# Reading an arginine-rich helical surface through an antibody's loops

What stands out at this site? A single glutamate on a helix, with arginines on the same face. A binder must satisfy both kinds of charge while also covering the greasy and polar side chains nearby. The target is a DUF3606 domain-containing protein from Xanthomonadaceae, and the binder is an antibody Fv, made of a heavy chain (VH) and a light chain (VL).

Target sequence: MSRRNPGPEPTPPDTEPVSENVDSRGRPRDPERVDVNDEWELRYWARELGLTEDQLRTAVRELGDLVTRLRQYTPPH

Starting VH and VL: VH: QVQLVESGGGVVQPGRSLRLSCAASGFTFSDYIMHWIRQSPGKGLEWVAIIGIGGSIKYYADSVKGRFTISRDNSKNTLYLQMNSLRAEDTAVYYCAKDYNEYGRSESGLDVWGQGTTVTVSS VL: DIQMTQSPSTLSTSVGDRVTITCRASQSIESSLAWYQQKPGKAPKLLIYKASSLESGVPSRFSGSGSGTEFTLTISSLQPDDFATYYCQQEALGSTFGQGTKLEIK

Predicted complex (target, then binder):
Amino acid sequence: MSRRNPGPEPTPPDTEPVSENVDSRGRPRDPERVDVNDEWELRYWARELGLTEDQLRTAVRELGDLVTRLRQYTPPH
Amino acid sequence: QVQLVESGGGVVQPGRSLRLSCAASGFTFSDYIMHWIRQSPGKGLEWVAIIGIGGSIKYYADSVKGRFTISRDNSKNTLYLQMNSLRAEDTAVYYCAKDYNEYGRSESGLDVWGQGTTVTVSS
Amino acid sequence: DIQMTQSPSTLSTSVGDRVTITCRASQSIESSLAWYQQKPGKAPKLLIYKASSLESGVPSRFSGSGSGTEFTLTISSLQPDDFATYYCQQEALGSTFGQGTKLEIK
Repeated sequence: MSRRNPGPEPTPPDTEPVSENVDSRGRPRDPERVDVNDEWELRYWARELGLTEDQLRTAVRELGDLVTRLRQYTPPH
Repeated sequence: QVQLVESGGGVVQPGRSLRLSCAASGFTFSDYIMHWIRQSPGKGLEWVAIIGIGGSIKYYADSVKGRFTISRDNSKNTLYLQMNSLRAEDTAVYYCAKDYNEYGRSESGLDVWGQGTTVTVSS
Repeated sequence: DIQMTQSPSTLSTSVGDRVTITCRASQSIESSLAWYQQKPGKAPKLLIYKASSLESGVPSRFSGSGSGTEFTLTISSLQPDDFATYYCQQEALGSTFGQGTKLEIK
């Protein structure tokens, strides 16, 4: 078995999730980190944080993926 | 062995400038977010600035915004702090510090610090 | 800016005691809290990151807990090497440190 059975198990779907990173309530499975390589998470977090998807990719590349740090990011105009 | 070494501190008059350097070794410098922190007897530890891995995203404490500039040269494994318009309250030991990384992720925390370089601003 | 308030400012204690240091944030920082130990003339040393994760090489008598606005560093049985100053830090983009807690020999 891989290192992780894991980590988190998928939640039972009320609806079929569009991403394995989505819980049964339509929220990210890991609410503390952004996965910009998952298109659903990219769209979700861009919207949640008030960024474009490209701005969010840049912020994660430069500052890492922690939501608490990204909440304070203000892109240049 | 992971190491950070600050340099460039000294005694200067108010209104003058200094440039601090932080030489990094023993890790892939370009993969890590870097910070400057300072410490004075009257104010304890004070975060000064953060710079992203590529060097384009920078944030500063309000007390230094507009006067200090953080930068990095990833080809030289060196972090910089340009300090302009120095004031007496900038007197401190200045540390550079490496952001924590576990399995390629920042975990928030400063796991490696330099020994510090002392800046004294007095007339 | 998020203000970080530590208590107590100074704690007199004895080897073998259980020690608790508290840090409060002026607004929620979720789990983005680190604890540091500093001895005179030395740089701070990371003890705890992400509120409760123990840094490698730190003795297991140290533990961190809390989330949101209230956080605790605990030393389960104080050793002579543990007399130092302790700082908390919130690690958002605009980071701030607590004012420190000096742990002294009673």

Nothing here has been tested at the bench: the structures and the rankings alike are model predictions. Residues are numbered sequentially along each chain, so antibody numbers may differ from standard schemes.

The glutamate is target Glu62. In the starting design, CDR-H2 of VH lies along it, CDR-H3 reaches target Arg33 and Arg69, and the VL loops cover target Thr68, Gln72 and Tyr73.

## CDR-H2 and CDR-H3 along Glu62, Arg69 and Arg33

What does VH p.Gly55Val/p.Asp99Tyr do, changing one residue in CDR-H2 and one in CDR-H3?

This variant is inferior by the score, and the starting design remains the best design so far. VH Gly55 makes a backbone hydrogen bond to target Glu62, while Val55 only grazes that residue. VH Asp99 forms a salt bridge with target Arg69; Tyr99 replaces it with a hydrogen bond and surface contact. Losing a negative charge opposite an arginine may be part of the cost, though the two mutations are not separated.

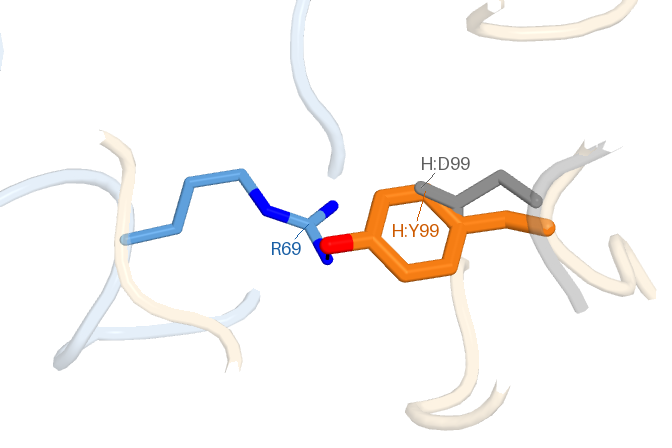
Close-up of VH p.Asp99Tyr at target Arg69, with the old side chain gray, the new one orange and the target's residues blue. Here and below, any dashes link polar atoms that lie close in one sampled model; the discussion ignores those that don't recur across predictions.

How does VH p.Ile53Leu/p.Glu107Ser fare, with one mutation in CDR-H2 and one in CDR-H3?

It is a poorer predicted binder and is set aside. VH Ile53 rests against target Arg61 and pairs backbone to backbone with target Glu62. Leu53 keeps that pairing but leans on Glu62 instead of Arg61. VH Glu107 has a salt bridge with target Arg33, whereas Ser107 hydrogen-bonds to target Arg69. Serine has no charge to offer Arg33, a plausible but unisolated reason for the drop.

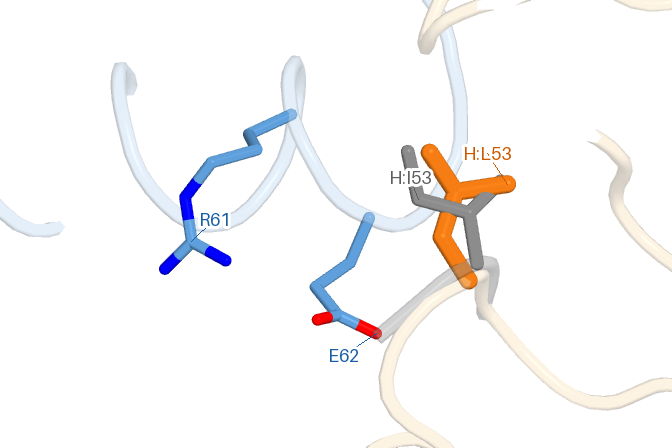
Close-up of VH p.Ile53Leu beside target Arg61 and Glu62.

And what if proline takes the same CDR-H2 position, alongside a CDR-L1 mutation, in VH p.Ile53Pro/VL p.Ser31Met?

This variant comes out far behind in the prediction, so the starting design is kept. The model cannot settle on a placement it trusts, which leaves no new contacts to interpret. Before the change, VH Ile53 touches target Arg61 and pairs with the backbone of target Glu62, while VL Ser31 merely brushes target Glu32. Proline's rigid ring may disturb the backbone pairing, but Met31 could also contribute.

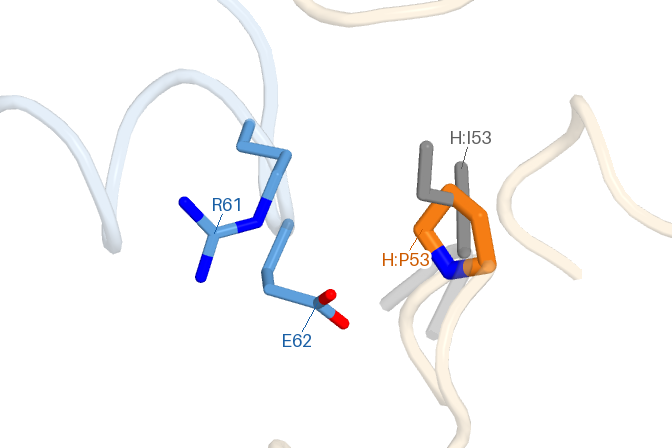
Close-up of VH p.Ile53Pro beside target Arg61 and Glu62.

Can a charged side chain serve there, as in VH p.Ile53Lys/p.Gly109Val?

The prediction shows no clear difference, and the variant is not carried forward. Lys53 keeps the backbone pairing with target Glu62 and lies against that residue, giving up Ile53's contact with target Arg61. CDR-H3 residue 109 has no steady target contact before or after. The whole pose shifts: VH Ile33 gains contact with target Arg69, while VH Ser106 and Glu107 lose their bonds to target Arg33. Lysine's attraction to Glu62 might offset some of these losses.

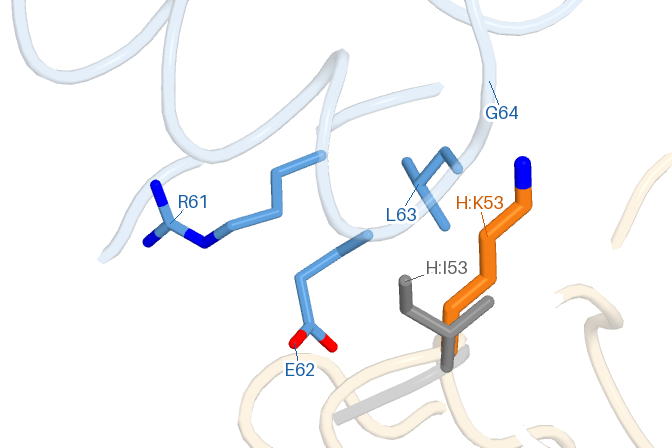
Close-up of VH p.Ile53Lys with target Arg61, Glu62, Leu63 and Gly64.

What follows from two mutations within CDR-H2, VH p.Gly52Asp/p.Ile57Phe?

By the score this variant is level with the best design so far, which stays unchanged. Gly52 hardly meets the target; Asp52 lies against target Glu62, where two negative charges sit close together. Phe57 still covers target Leu63 and Tyr73, exchanging Ile57's contact with Glu62 for one with target Gln72. Around them, VH Ser56 loses its hydrogen bond to Glu62 and VH Glu107 its salt bridge with target Arg33, but VH Tyr59 gains contact with Gln72. The even result may reflect gains and losses that roughly cancel.

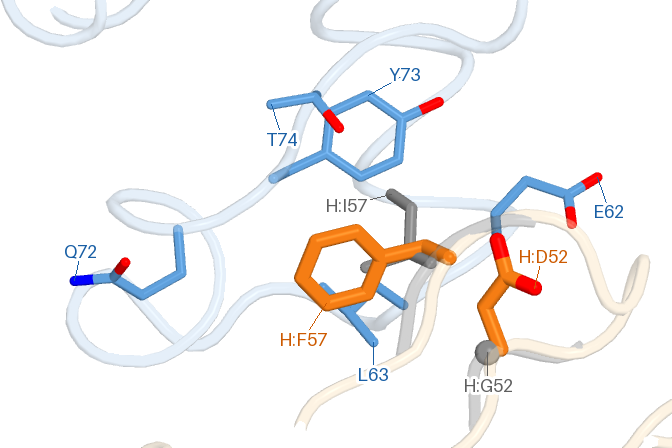
Close-up of VH p.Ile57Phe and p.Gly52Asp, with the old binder laid onto the new pose, near target Glu62, Leu63, Gln72, Tyr73 and Thr74.

## CDR-H1, CDR-H2 and CDR-L3 over Arg61, Leu63 and Gln72

What does VH p.Ile33Val/p.Gly54Asp change, in CDR-H1 and CDR-H2?

This variant is superior by the score and becomes the best design so far. Val33 is slightly smaller than Ile33 yet still rests on target Leu63. Gly54 offers only a backbone hydrogen bond to target Glu62; Asp54 keeps it and adds a salt bridge with target Arg61. That opposite-charge pairing probably outweighs the nearness of Asp54 to Glu62, another acid, although Val33 may share the credit.

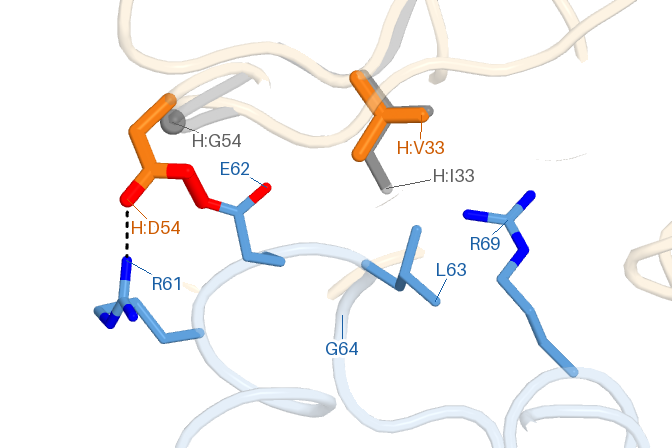
Close-up of VH p.Ile33Val and p.Gly54Asp with target Arg61, Glu62, Leu63, Gly64 and Arg69.

Next, how does VH p.Ser56Ile/VL p.Gly94Tyr behave, enlarging one side chain in CDR-H2 and one in CDR-L3?

It is a better predicted binder and takes over as the best design so far. Ser56 holds target Glu62 through both its side chain and its backbone. Ile56 keeps the backbone bond and swaps the other for side-chain contact. Tyr94 retains Gly94's backbone hydrogen bond to target Gln72 and now covers that residue too, while neighboring VL Leu93 regains its own backbone bond there. Larger side chains covering more of the target may explain the gain, but the two mutations cannot be ranked.

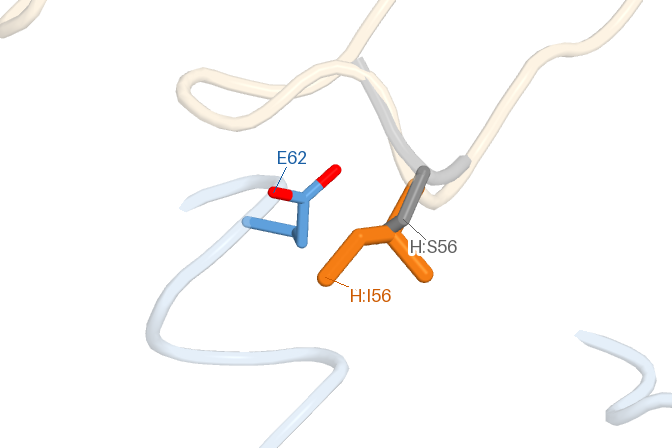
Close-up of VH p.Ser56Ile at target Glu62.

What happens with VH p.Ile57Phe/VL p.Leu93Thr, in CDR-H2 and CDR-L3?

The variant comes out behind in the prediction, and the best design so far stands. Phe57 keeps its backbone hydrogen bond to target Glu62 and its contact with target Leu63 and Tyr73, but leaves target Ala59. The larger change is in VL: Leu93 spans target Leu63, Arg69, Gln72 and Tyr73, whereas Thr93 only skims Gln72. A smaller, more polar side chain probably covers this patch less well. Phe57 also appears in an earlier variant that ranks level, which points toward Thr93 without proving it.

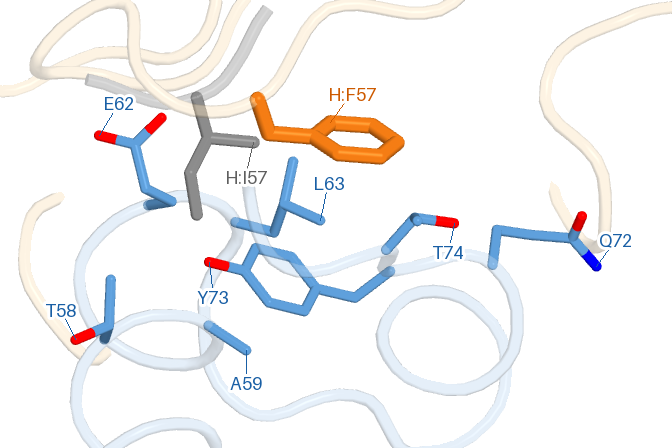
Close-up of VH p.Ile57Phe with target Thr58, Ala59, Glu62, Leu63, Gln72, Tyr73 and Thr74.

Does a small polar residue suit the same CDR-H2 position, in VH p.Ile57Thr/p.Ser108Thr?

There is no real separation by the score, so the best design so far is retained. Thr57 preserves the backbone bond to target Glu62, adds a side-chain hydrogen bond to it, and still touches target Leu63 and Tyr73. Only the contact with target Ala59 goes. In CDR-H3, residue 108 stays at the fringe, near target Leu66. Threonine's added polar contact may make up for its smaller greasy surface.

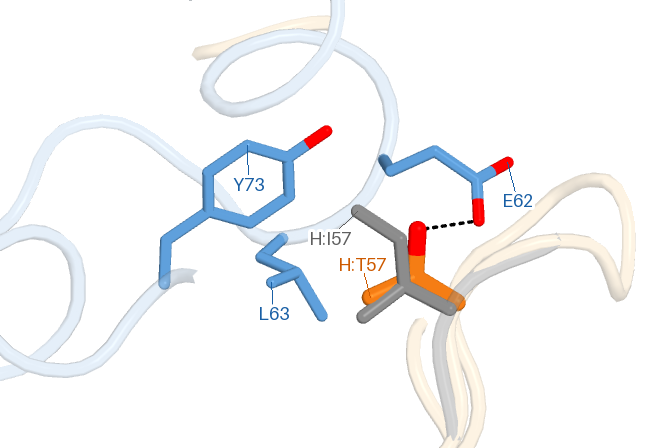
Close-up of VH p.Ile57Thr, with the old binder laid onto the new pose, near target Glu62, Leu63 and Tyr73.

## CDR-H2 with its neighbors, CDR-H3 and CDR-L1

What does VH p.Ile53Asn/p.Ser106Tyr do, with mutations in CDR-H2 and CDR-H3?

This one is a poorer predicted binder and is not adopted. Asn53 keeps the backbone pairing with target Glu62 and hydrogen-bonds to the backbone of target Arg61, but no longer rests on the Arg61 side chain as Ile53 does. Ser106 makes a backbone hydrogen bond to target Arg33; Tyr106 gives that up and lies against target Gly64. The bulk of tyrosine may displace this part of CDR-H3, though Asn53 is an equally open suspect.

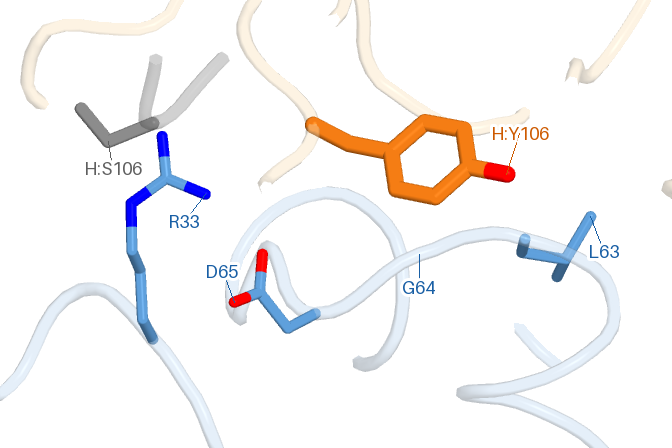
Close-up of VH p.Ser106Tyr, with the old binder laid onto the new pose, near target Arg33, Leu63, Gly64 and Asp65.

How does VH p.Gly52Gln/VL p.Ser32Asp compare, pairing CDR-H2 with CDR-L1?

It is far inferior by the score, and nothing is carried forward. The predicted placement is too uncertain to show what the new side chains meet. In the best design so far, VH Gly52 sits lightly beside target Glu62 and Leu63, and VL Ser32 hydrogen-bonds to target Thr68. A long glutamine may not fit where glycine sits, but the contribution of Asp32 remains unknown.

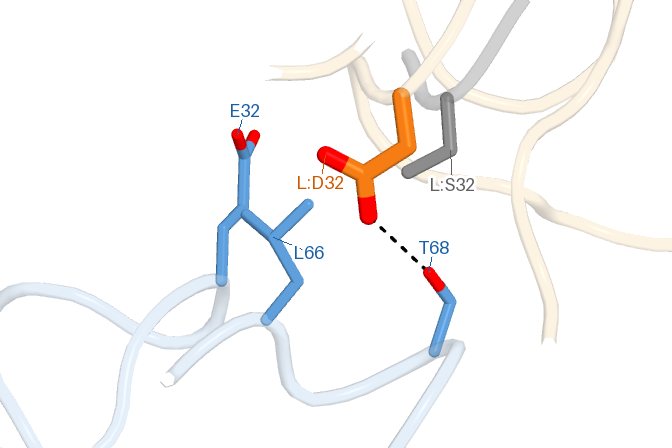
Close-up of VL p.Ser32Asp with target Glu32, Leu66 and Thr68.

What of the far end of CDR-H2, in VH p.Lys58Gln/p.Tyr59Thr?

The variant comes out ahead in the prediction and becomes the best design so far. The listed contacts do not readily explain why. Residue 58 has no steady target contact as either lysine or glutamine. Tyr59 rests on target Tyr73 and hydrogen-bonds to the backbone of target Thr74, yet Thr59 makes neither contact. The one gain is nearby, where VH Ile50 now reaches target Arg69.

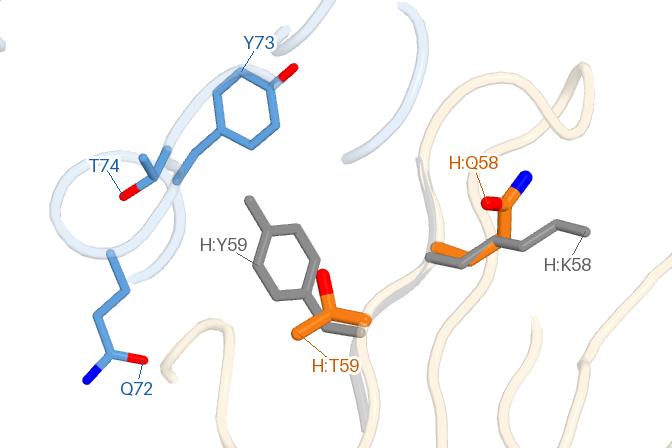
Close-up of VH p.Tyr59Thr and p.Lys58Gln near target Gln72, Tyr73 and Thr74.

## The light-chain loops over Thr68, Arg69 and Gln72

What does VL p.Ile29Asn/p.Ala92Arg do, in CDR-L1 and CDR-L3?

It is inferior by the score, leaving the best design so far in place. Asn29 loses Ile29's marginal touch on target Thr68. Arg92 reaches Thr68 as well as target Gln72, which Ala92 already covers. Even so, VL Glu91 loses its salt bridge with target Arg69, and VH Ile50 loses contact with the same arginine. Another positive charge beside Arg69 may be unwelcome, though Asn29 is not ruled out.

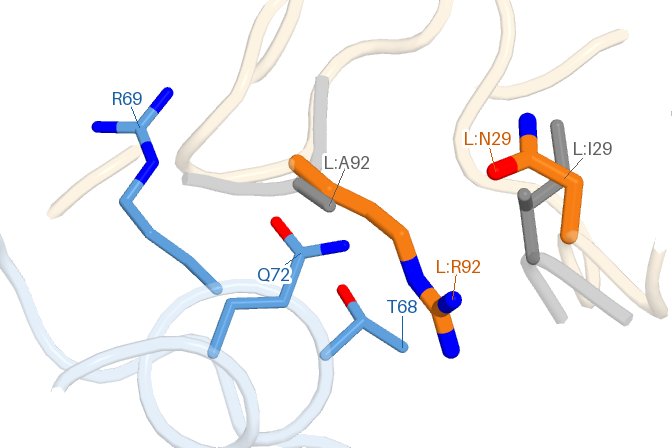
Close-up of VL p.Ala92Arg and p.Ile29Asn near target Thr68, Arg69 and Gln72.

And VH p.Asp99Asn/VL p.Ala92Val, which touches CDR-H3 and CDR-L3?

This is a much poorer predicted binder, so it goes no further. Asp99 has a salt bridge with target Arg69, but Asn99 only brushes it. Val92 has a weaker hold on target Gln72 than Ala92, and both VH Ile50 and VL Leu93 lose contact with Arg69. Asparagine resembles aspartate in size but lacks its charge, a likely reason for some of the fall; Val92 may add to it.

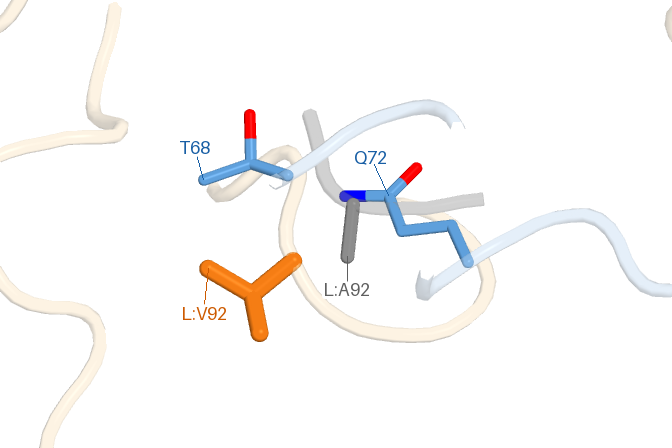
Close-up of VL p.Ala92Val, with the old binder laid onto the new pose, near target Thr68 and Gln72.

## The glycines of CDR-H2

What happens when both glycine positions carry large side chains, in VH p.Gly52Glu/p.Gly55Tyr?

The variant comes out far behind in the prediction, and the best design so far is unchanged. No trustworthy placement emerges, so the new contacts cannot be read. Both glycines sit lightly against target Glu62, with Gly52 also near target Leu63. Crowding by two bulky side chains is a reasonable suspicion, but neither mutation is tested alone.

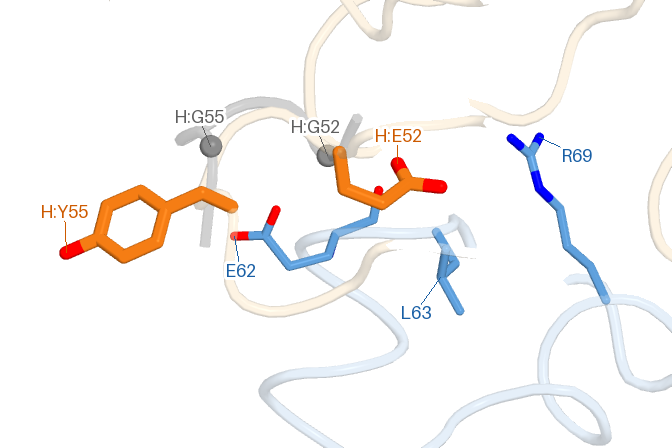
Close-up of VH p.Gly52Glu and p.Gly55Tyr near target Glu62, Leu63 and Arg69.

The overall best is therefore the design that carries VH p.Ile33Val/p.Gly54Asp/p.Ser56Ile/p.Lys58Gln/p.Tyr59Thr and VL p.Gly94Tyr. It ranks far ahead of the starting design in the prediction.

Final VH and VL: VH: QVQLVESGGGVVQPGRSLRLSCAASGFTFSDYVMHWIRQSPGKGLEWVAIIGIDGIIQTYADSVKGRFTISRDNSKNTLYLQMNSLRAEDTAVYYCAKDYNEYGRSESGLDVWGQGTTVTVSS VL: DIQMTQSPSTLSTSVGDRVTITCRASQSIESSLAWYQQKPGKAPKLLIYKASSLESGVPSRFSGSGSGTEFTLTISSLQPDDFATYYCQQEALYSTFGQGTKLEIK

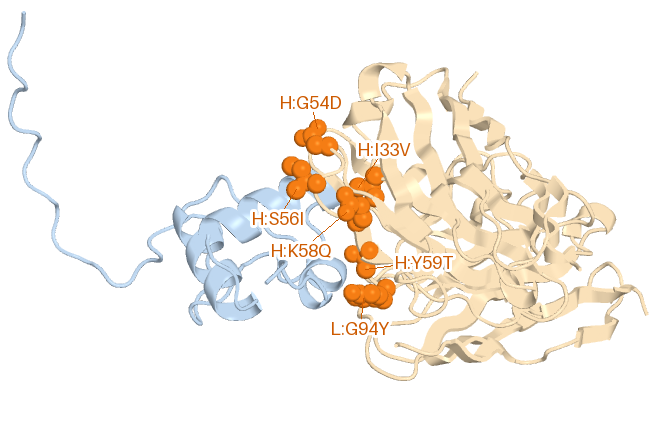
The whole final complex, with the target pale blue, the binder pale orange and the side chains that differ from the start shown as orange spheres.

## What this surface wants from a binder

Which positions carry the interface? The predictions favor acids facing the arginines: VH Asp99 and VL Glu91 toward target Arg69, VH Asp54 toward target Arg61, and VH Glu107 toward target Arg33. Position 99 has the most support, since both uncharged replacements rank lower, though each comes with a second mutation. Glu107 is less certain, because its salt bridge disappears in two variants that rank level.

Where does greasy or broad contact help? VL Leu93 covers the patch from target Leu63 to Tyr73, and VH Val33 sits on Leu63. VH Ile56 and VL Tyr94 arrive together in a better-ranked variant, covering target Glu62 and Gln72. At VH 53, isoleucine is the safest choice: lysine ranks level, while leucine, asparagine and proline all fall, each with a partner. VH 57 is more forgiving, as threonine ranks level and phenylalanine does so once.

What is best avoided? The predictions disfavor large side chains at VH 52 and 55, although aspartate at 52 ranks level alongside Phe57. They also favor keeping VL 92 small, and VL Ser32 near target Thr68, with the doubt that paired mutations bring. Finally, a lost contact is not always a loss: VH Thr59 gives up what Tyr59 holds, yet its variant ranks higher.